# Designing a minibinder against a Terrabacteria ester cyclase

The target was an ester cyclase from the Terrabacteria group, possibly a single domain of it.

Target sequence: MSTSTNEAIYRRLIEEGFNQGNLAVCDEIVAAGALEHQRGGGGDGTEGAKNTIKYLRSVFADFHITIDELVAVGDKVWARQRGGGTNIGSFAGQPPTGKTAFIDVIDIARFENGKMVEHWGVADQLGMMQALGLMRSPAART

Starting binder: STPEEMNRFLARQAQEAIRMVIAMLKQLAKSPKLSKKDKKEIKKGRKRFKKFLAQGSEDSDEVFKELEPARKLLLKMMKKAAQ

Computed backbone of the complex, before any changes:
Amino acid sequence: MSTSTNEAIYRRLIEEGFNQGNLAVCDEIVAAGALEHQRGGGGDGTEGAKNTIKYLRSVFADFHITIDELVAVGDKVWARQRGGGTNIGSFAGQPPTGKTAFIDVIDIARFENGKMVEHWGVADQLGMMQALGLMRSPAART
Amino acid sequence: STPEEMNRFLARQAQEAIRMVIAMLKQLAKSPKLSKKDKKEIKKGRKRFKKFLAQGSEDSDEVFKELEPARKLLLKMMKKAAQ
């Protein structure tokens, strides 16, 4: 599977799954045994990916991920993106705030035979907490 | 939750973010698009951040202060790998 093919598959997961809520795309793209290294999410495999999408879309109305940079190198796809929406559900155990925010996310996905088999990710969770008014900025805390 | 409980929660979230940056930098270091210099910078950064995590800080301000350079290094190497 070529690197450009893996880029297309990754974009499809983001657009159809995350941005449109089409969970069935996870059955096509995410291996049942995929390893999810990012803790606190939906967990491993195809079902883990579906759970992550459902969670994010329950927390944010108009949930959306914009891919800013995407590159395939070898069996991996690397993405720099922004994600978020309007906070209408519980986030970090807090009541909804009604505020709209988008934060940086960095993803790495590894592919085998056209399916995602491993995922790493880090989101600017502090930035989201600050933008939603759920914590003070570091400067204000000193 | 109390302010102390929130502080510890945020510290643990930031620690997990640093751990993930360390793991992602390891994956980036395998990229053929990164120079030997870039890979050395990754090695030094991973060592620094691992040492910080071993200290076990649960003070969110302290952990967030370390997370900033970790995230910047990851973004820098991500951009280089994208060229």

All structures here were computed, and every verdict on binding came from a prediction about the interface, not a measurement.

## Around target L126, R39 and V71

Round 1 tried F64L in binder helix 3, where the phenylalanine rested against target L126 and M135. The predicted effect was inconsequential, so the starting binder remained the working design. Leucine kept L126 and lost M135, suggesting that a smaller hydrophobic side chain could cover enough of this patch.

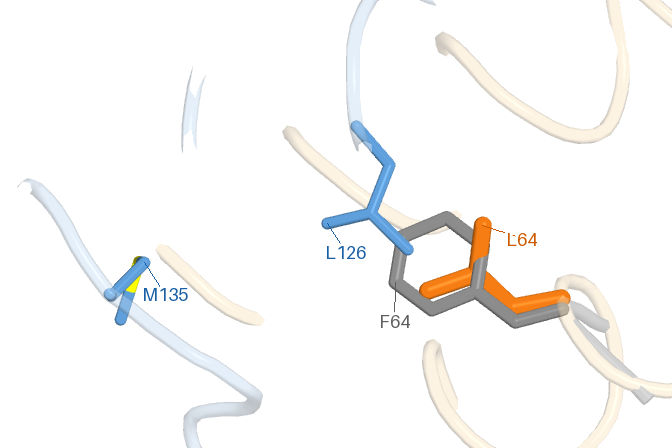
F64L beside target L126 and M135, with the old side chain gray, the new one orange and target residues blue. Each close-up shows one of several predicted models, with close polar atoms joined by dashes; the text goes by what most predictions agree on, which may be fewer bonds.

Round 2 made E16Y/R19Y in helix 1. Binder E16 formed a salt bridge with target R39, while binder R19 put a like charge near that same arginine. Relative to the working design, predicted binding deteriorated. Y16 still lay against R39, but Y19 found no stable partner. Losing the salt bridge may have cost more than relieving the repulsion gained, though the changes were not separated.

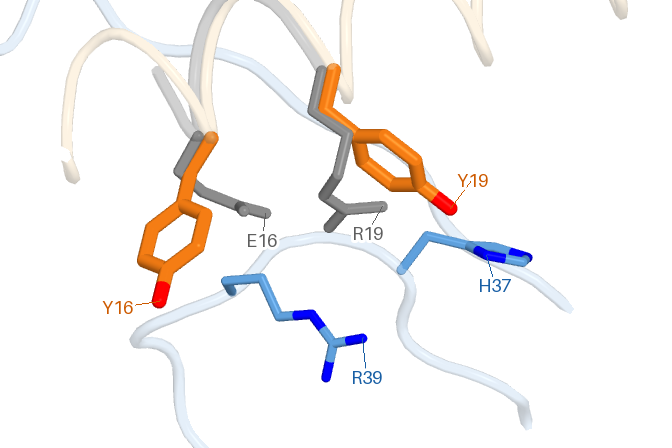
E16Y/R19Y with target H37 and R39.

Round 3 combined M20V/A82E. The methionine in helix 1 lay against target H37, W120 and V122, and the alanine at the end of helix 3 touched target V71. This binder was predicted to underperform the working design. V20 only grazed target H37, Q38 and G121, and E82 sat close to the negative target E69. Either lost packing or charge repulsion could have been responsible.

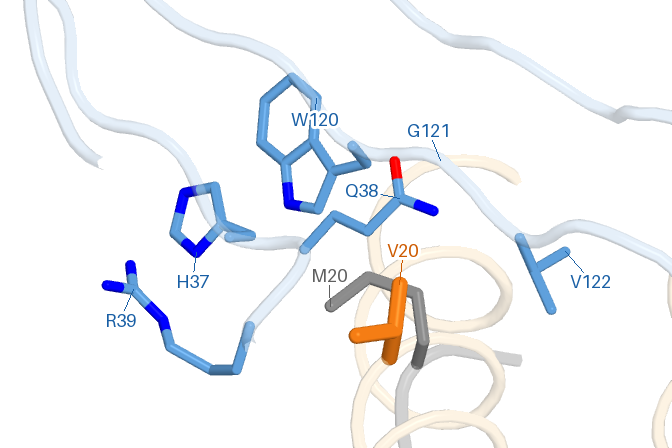
M20V among target H37, Q38, W120, G121 and V122.

Round 4 tested A82N alone, replacing the alanine beside target V71. The computed verdict was detrimental. Asparagine still touched V71, so the contacts did not explain the drop, although a polar amide may be a poor neighbour for valine.

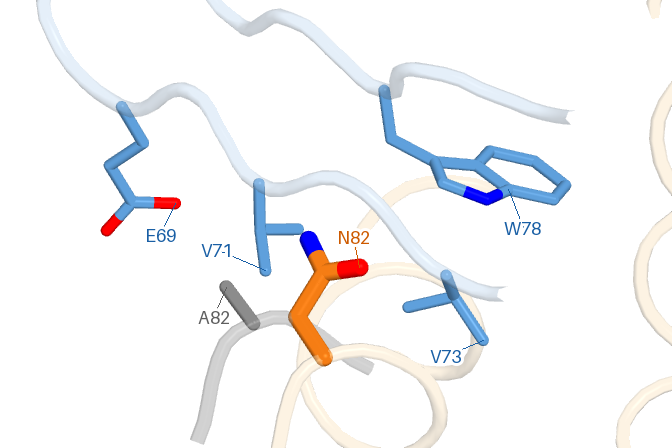
A82N near target E69, V71 and V73.

Round 5 paired E16Q/M20R, changing the partner of target R39 and the methionine against target H37, W120 and V122. Predicted binding deteriorated sharply, and the binder could not be placed reliably. Together the changes removed a negative charge and added a positive one near R39, which plausibly made that region repulsive.

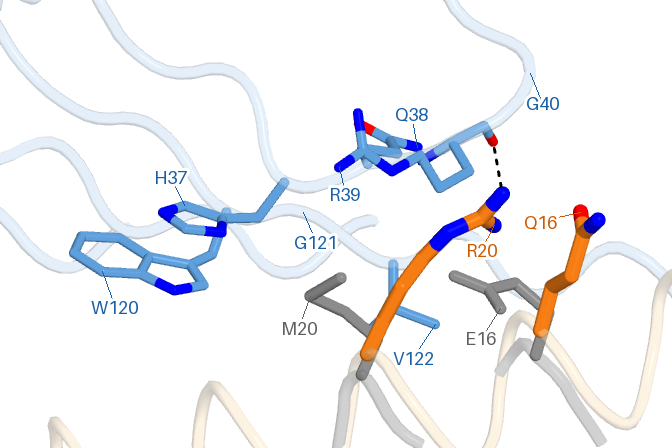
E16Q/M20R with target H37, R39, W120 and V122.

Round 6 changed the same salt-bridging glutamate by itself, with E16P. The binder was predicted to fall far short of the working design, with no dependable binding mode. Proline cannot pair with target R39 and also breaks backbone hydrogen bonding within a helix, so the damage could have been both electrostatic and structural.

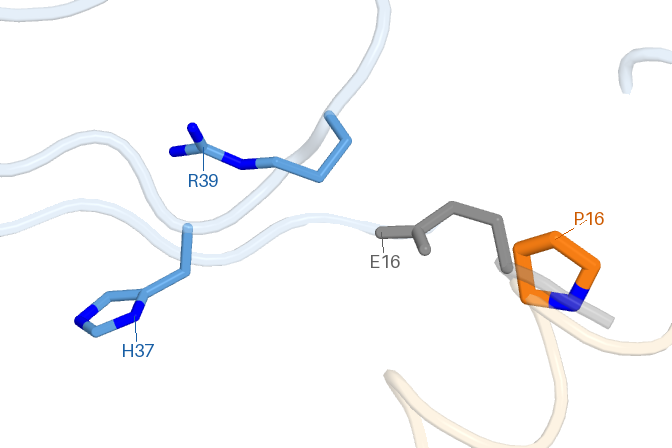
E16P beside target H37 and R39.

## Around target Q125, Q94 and M135

Round 7 introduced Q13R in helix 1, where the glutamine only brushed target Q125. In the prediction, the change was detrimental. R13 gained a hydrogen bond to Q125, while elsewhere binder K79 came near the like-charged target R80. That repulsion may have mattered, and an exposed hydrogen bond often adds little because water offers the same partnership.

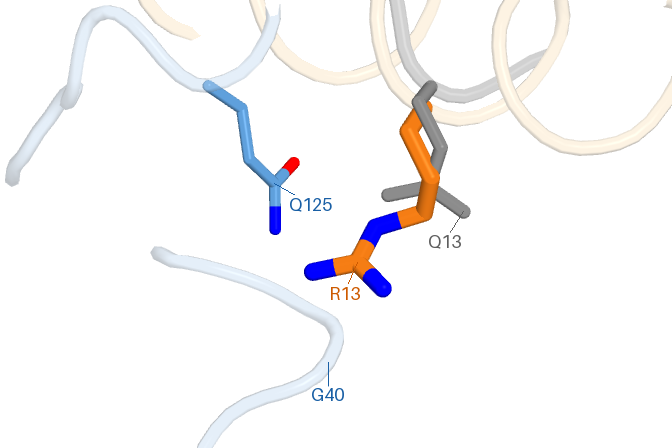
Q13R with target G40 and Q125.

Round 8 tried M6R near the start of helix 1, at a methionine in marginal contact with target Q94. Predicted binding was essentially unchanged, and the change was not kept. R6 hydrogen-bonded to the backbone of target L134, but this peripheral contact apparently contributed little.

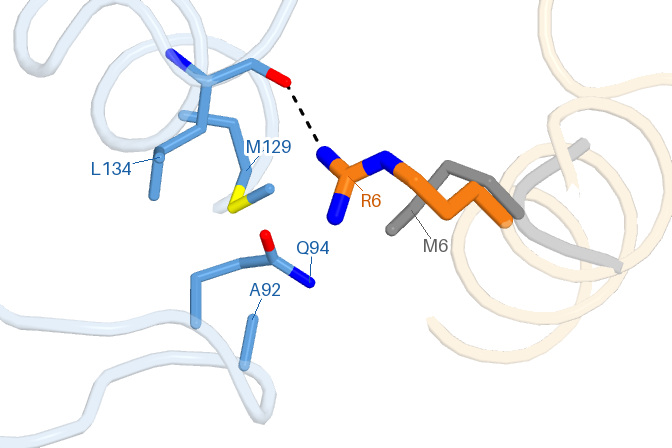
M6R near target Q94, M129 and L134.

Round 9 made F64M/M78V in helix 3. Binder F64 covered target L126 and M135, and binder M78 lay on target W78 and A79. The variant was predicted to perform like the working design and was set aside. M64 retained both partners, whereas V78 merely skimmed target I106. Binder F9 gained contact with target M129, and binder Q27 lost its hydrogen bond to target K76. Either both positions tolerated other hydrophobic residues, or gains and losses cancelled.

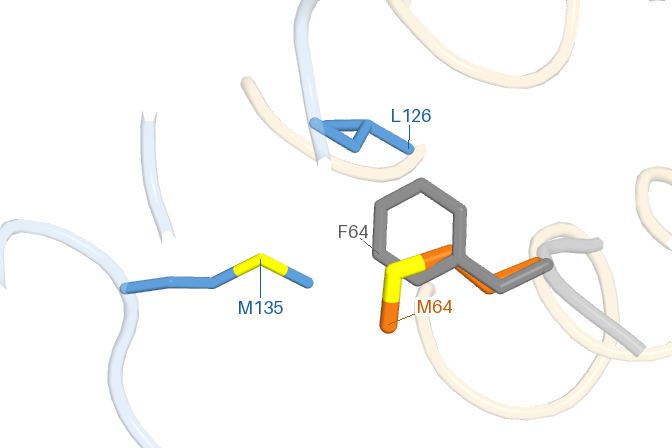
F64M against target L126 and M135.

## The target's strands and neighbouring loops

Round 10 combined M20N/Q27K in helix 1. M20 contacted target H37, W120 and V122, while Q27 touched target W120 and hydrogen-bonded to target K76. The computed effect was strongly detrimental, and no trustworthy complex emerged. A lysine facing K76 would swap a hydrogen bond for repulsion, but this round could not apportion the loss between the changes.

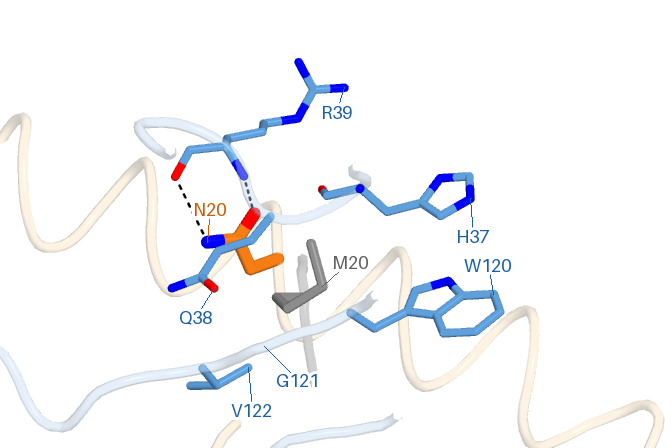
M20N with target H37, Q38, R39, W120 and V122.

Round 11 tested M6G/L75E. The methionine hardly reached target Q94, and the helix 3 leucine leaned on target R80. Predicted binding fell steeply, leaving the binder's placement uncertain. Glutamate might seem a natural partner for R80, but the acidic D104 and hydrophobic I106 of the target were also nearby. Glycine could separately have destabilized helix 1.

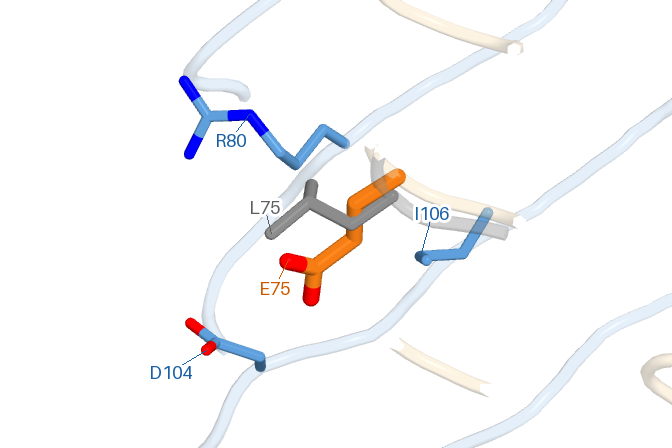
L75E near target R80, D104 and I106.

Round 12 made A23L/L28Y in helix 1, where the alanine lightly touched target W120 and the leucine sat against target W78. This binder was predicted to do far worse than the working design and had no reliable docked position. Both changes added bulk facing tryptophans, so crowding was a plausible cause.

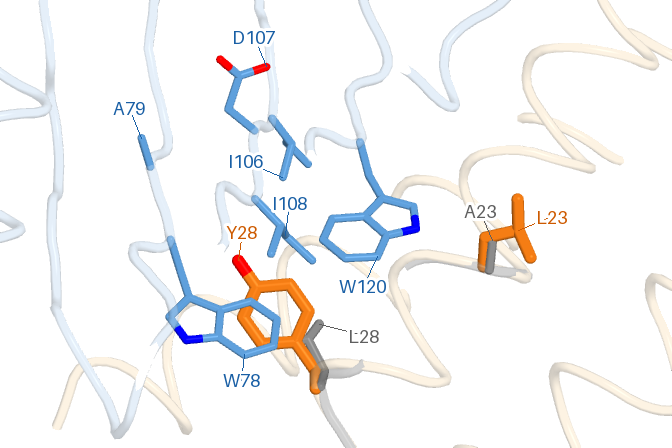
A23L/L28Y laid onto the working design's pose, with target W78, I108 and W120.

Round 13 paired E16L/L74F, replacing the salt bridge to target R39 and a helix 3 leucine resting on target I106. The predicted verdict was heavily detrimental, again without a credible binding mode. Every variant lacking E16 had fared worse, which pointed to the lost charge, though the larger ring at 74 might also have fitted badly.

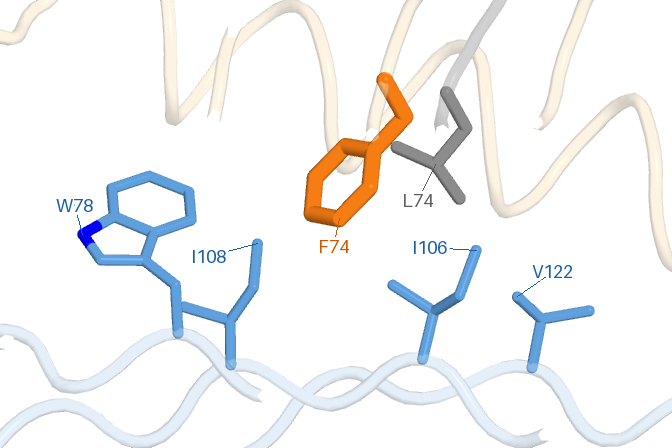
L74F among target W78, I106, I108 and V122.

Round 14 tried M6Q/M20N, changing the methionine on the fringe of target Q94 and the one against target H37, W120 and V122. Predicted binding improved, and this became the working design. Q6 only brushed target L134. N20 contacted target Q38, R39 and V122 and hydrogen-bonded to the backbones of target R39 and G121, while binder Q27 lost its bond to target K76.

The short amide probably suited those backbone groups, although M20N was never tested alone. Its presence here also made Q27K the likelier culprit in round 10.

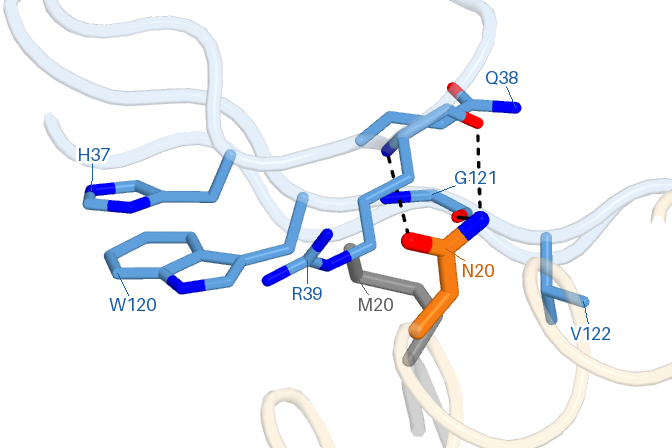
M20N with target Q38, R39, G121 and V122.

## Helix 3 between target D124 and W78

Round 15 added L67Y/A81L. Binder L67 had no consistent target contact, and binder A81 just reached target V73. The variant was predicted to outperform the working design, and both changes were carried forward. Y67 settled against target L126 and L81 against target W78, so either may have helped by covering unused hydrophobic surface. Meanwhile, binder R71 switched its salt bridge from target D124 to D104.

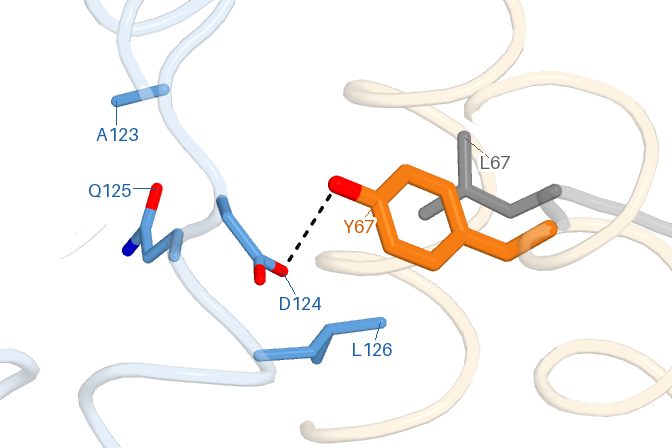
L67Y beside target D124, Q125 and L126.

Round 16 made R71L, replacing the arginine that paired with target D104 and lay against target D124. The computed verdict was beneficial, and the change joined the working design. L71 nestled against target V122 and D124. Binder Y67 gained hydrogen bonds to the backbones of target Q125 and L126, and the salt bridge from binder E16 to target R39, which had lapsed, returned. A compact hydrophobic residue may have let the helix seat better, outweighing the lost charge pair.

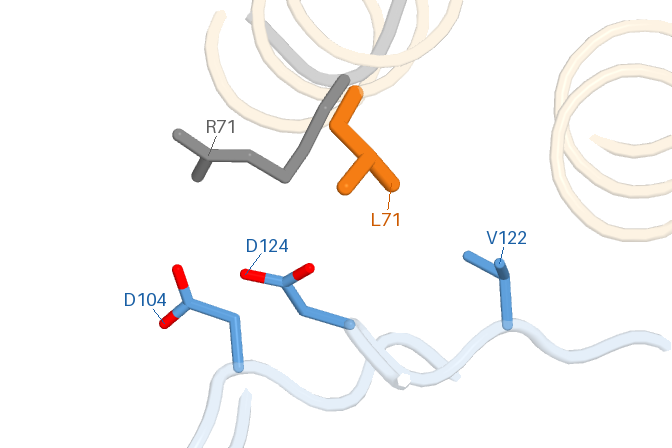
R71L with target D104, V122 and D124.

Round 17 tested A23L/L74Y, at the alanine skimming target W120 and the leucine on target I106. Relative to the working design, predicted binding deteriorated. L23 made only glancing contact with target H37 and W120, and Y74 stayed on I106. Binder V21 and M24 lost target V122, and binder F64 lost target M135. The added bulk may have pried the helices away, consistent with rounds 12 and 13, although neither position was varied alone.

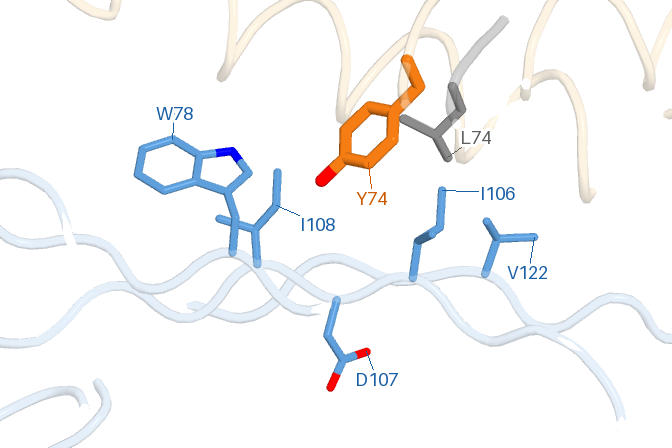
L74Y among target W78, I106, I108 and V122.

## The interface as a whole

The best design came from round 16 and carried M6Q/M20N/L67Y/R71L/A81L. It was predicted to bind far better than the starting binder, with a confidently modelled interface.

Final binder: STPEEQNRFLARQAQEAIRNVIAMLKQLAKSPKLSKKDKKEIKKGRKRFKKFLAQGSEDSDEVFKEYEPALKLLLKMMKKLAQ

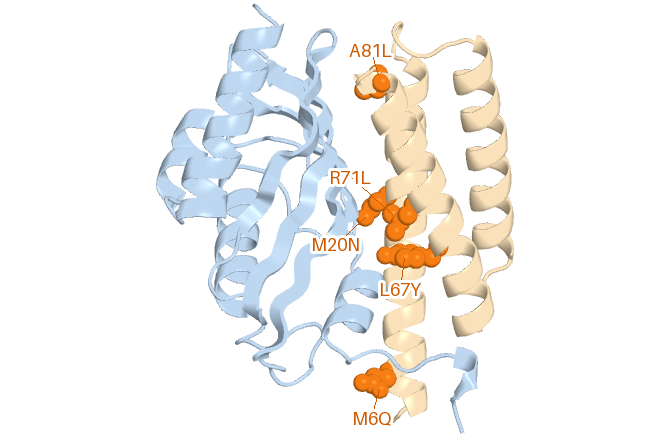
The final complex, with the target pale blue, the binder pale orange and the changed side chains as orange spheres.

The predictions favored a hydrophobic face over the target's strands, with binder M24 spanning target I106, I108, W120 and V122, binder L28 and L81 on target W78, and binder L74 on target I106. At binder position 71, leucine was preferred to arginine despite the nearby aspartates. Around target L126, the favored design had a tyrosine at binder 67, able both to pack and to hydrogen-bond, and a hydrophobic residue at 64, where phenylalanine, leucine and methionine all appeared acceptable.

Near target R39, the predictions favored polar partners: glutamate at binder 16 for the charge and asparagine at 20 for the backbone. Binder position 6 seemed to accept long polar residues.

They disfavored replacing binder E16, putting arginine at 13, and exchanging A82 for asparagine. On the weaker evidence of paired changes, they also argued against positive charge at binder 20 or 27, an acid at 75 or 82, and extra bulk at 23, 28 or 74.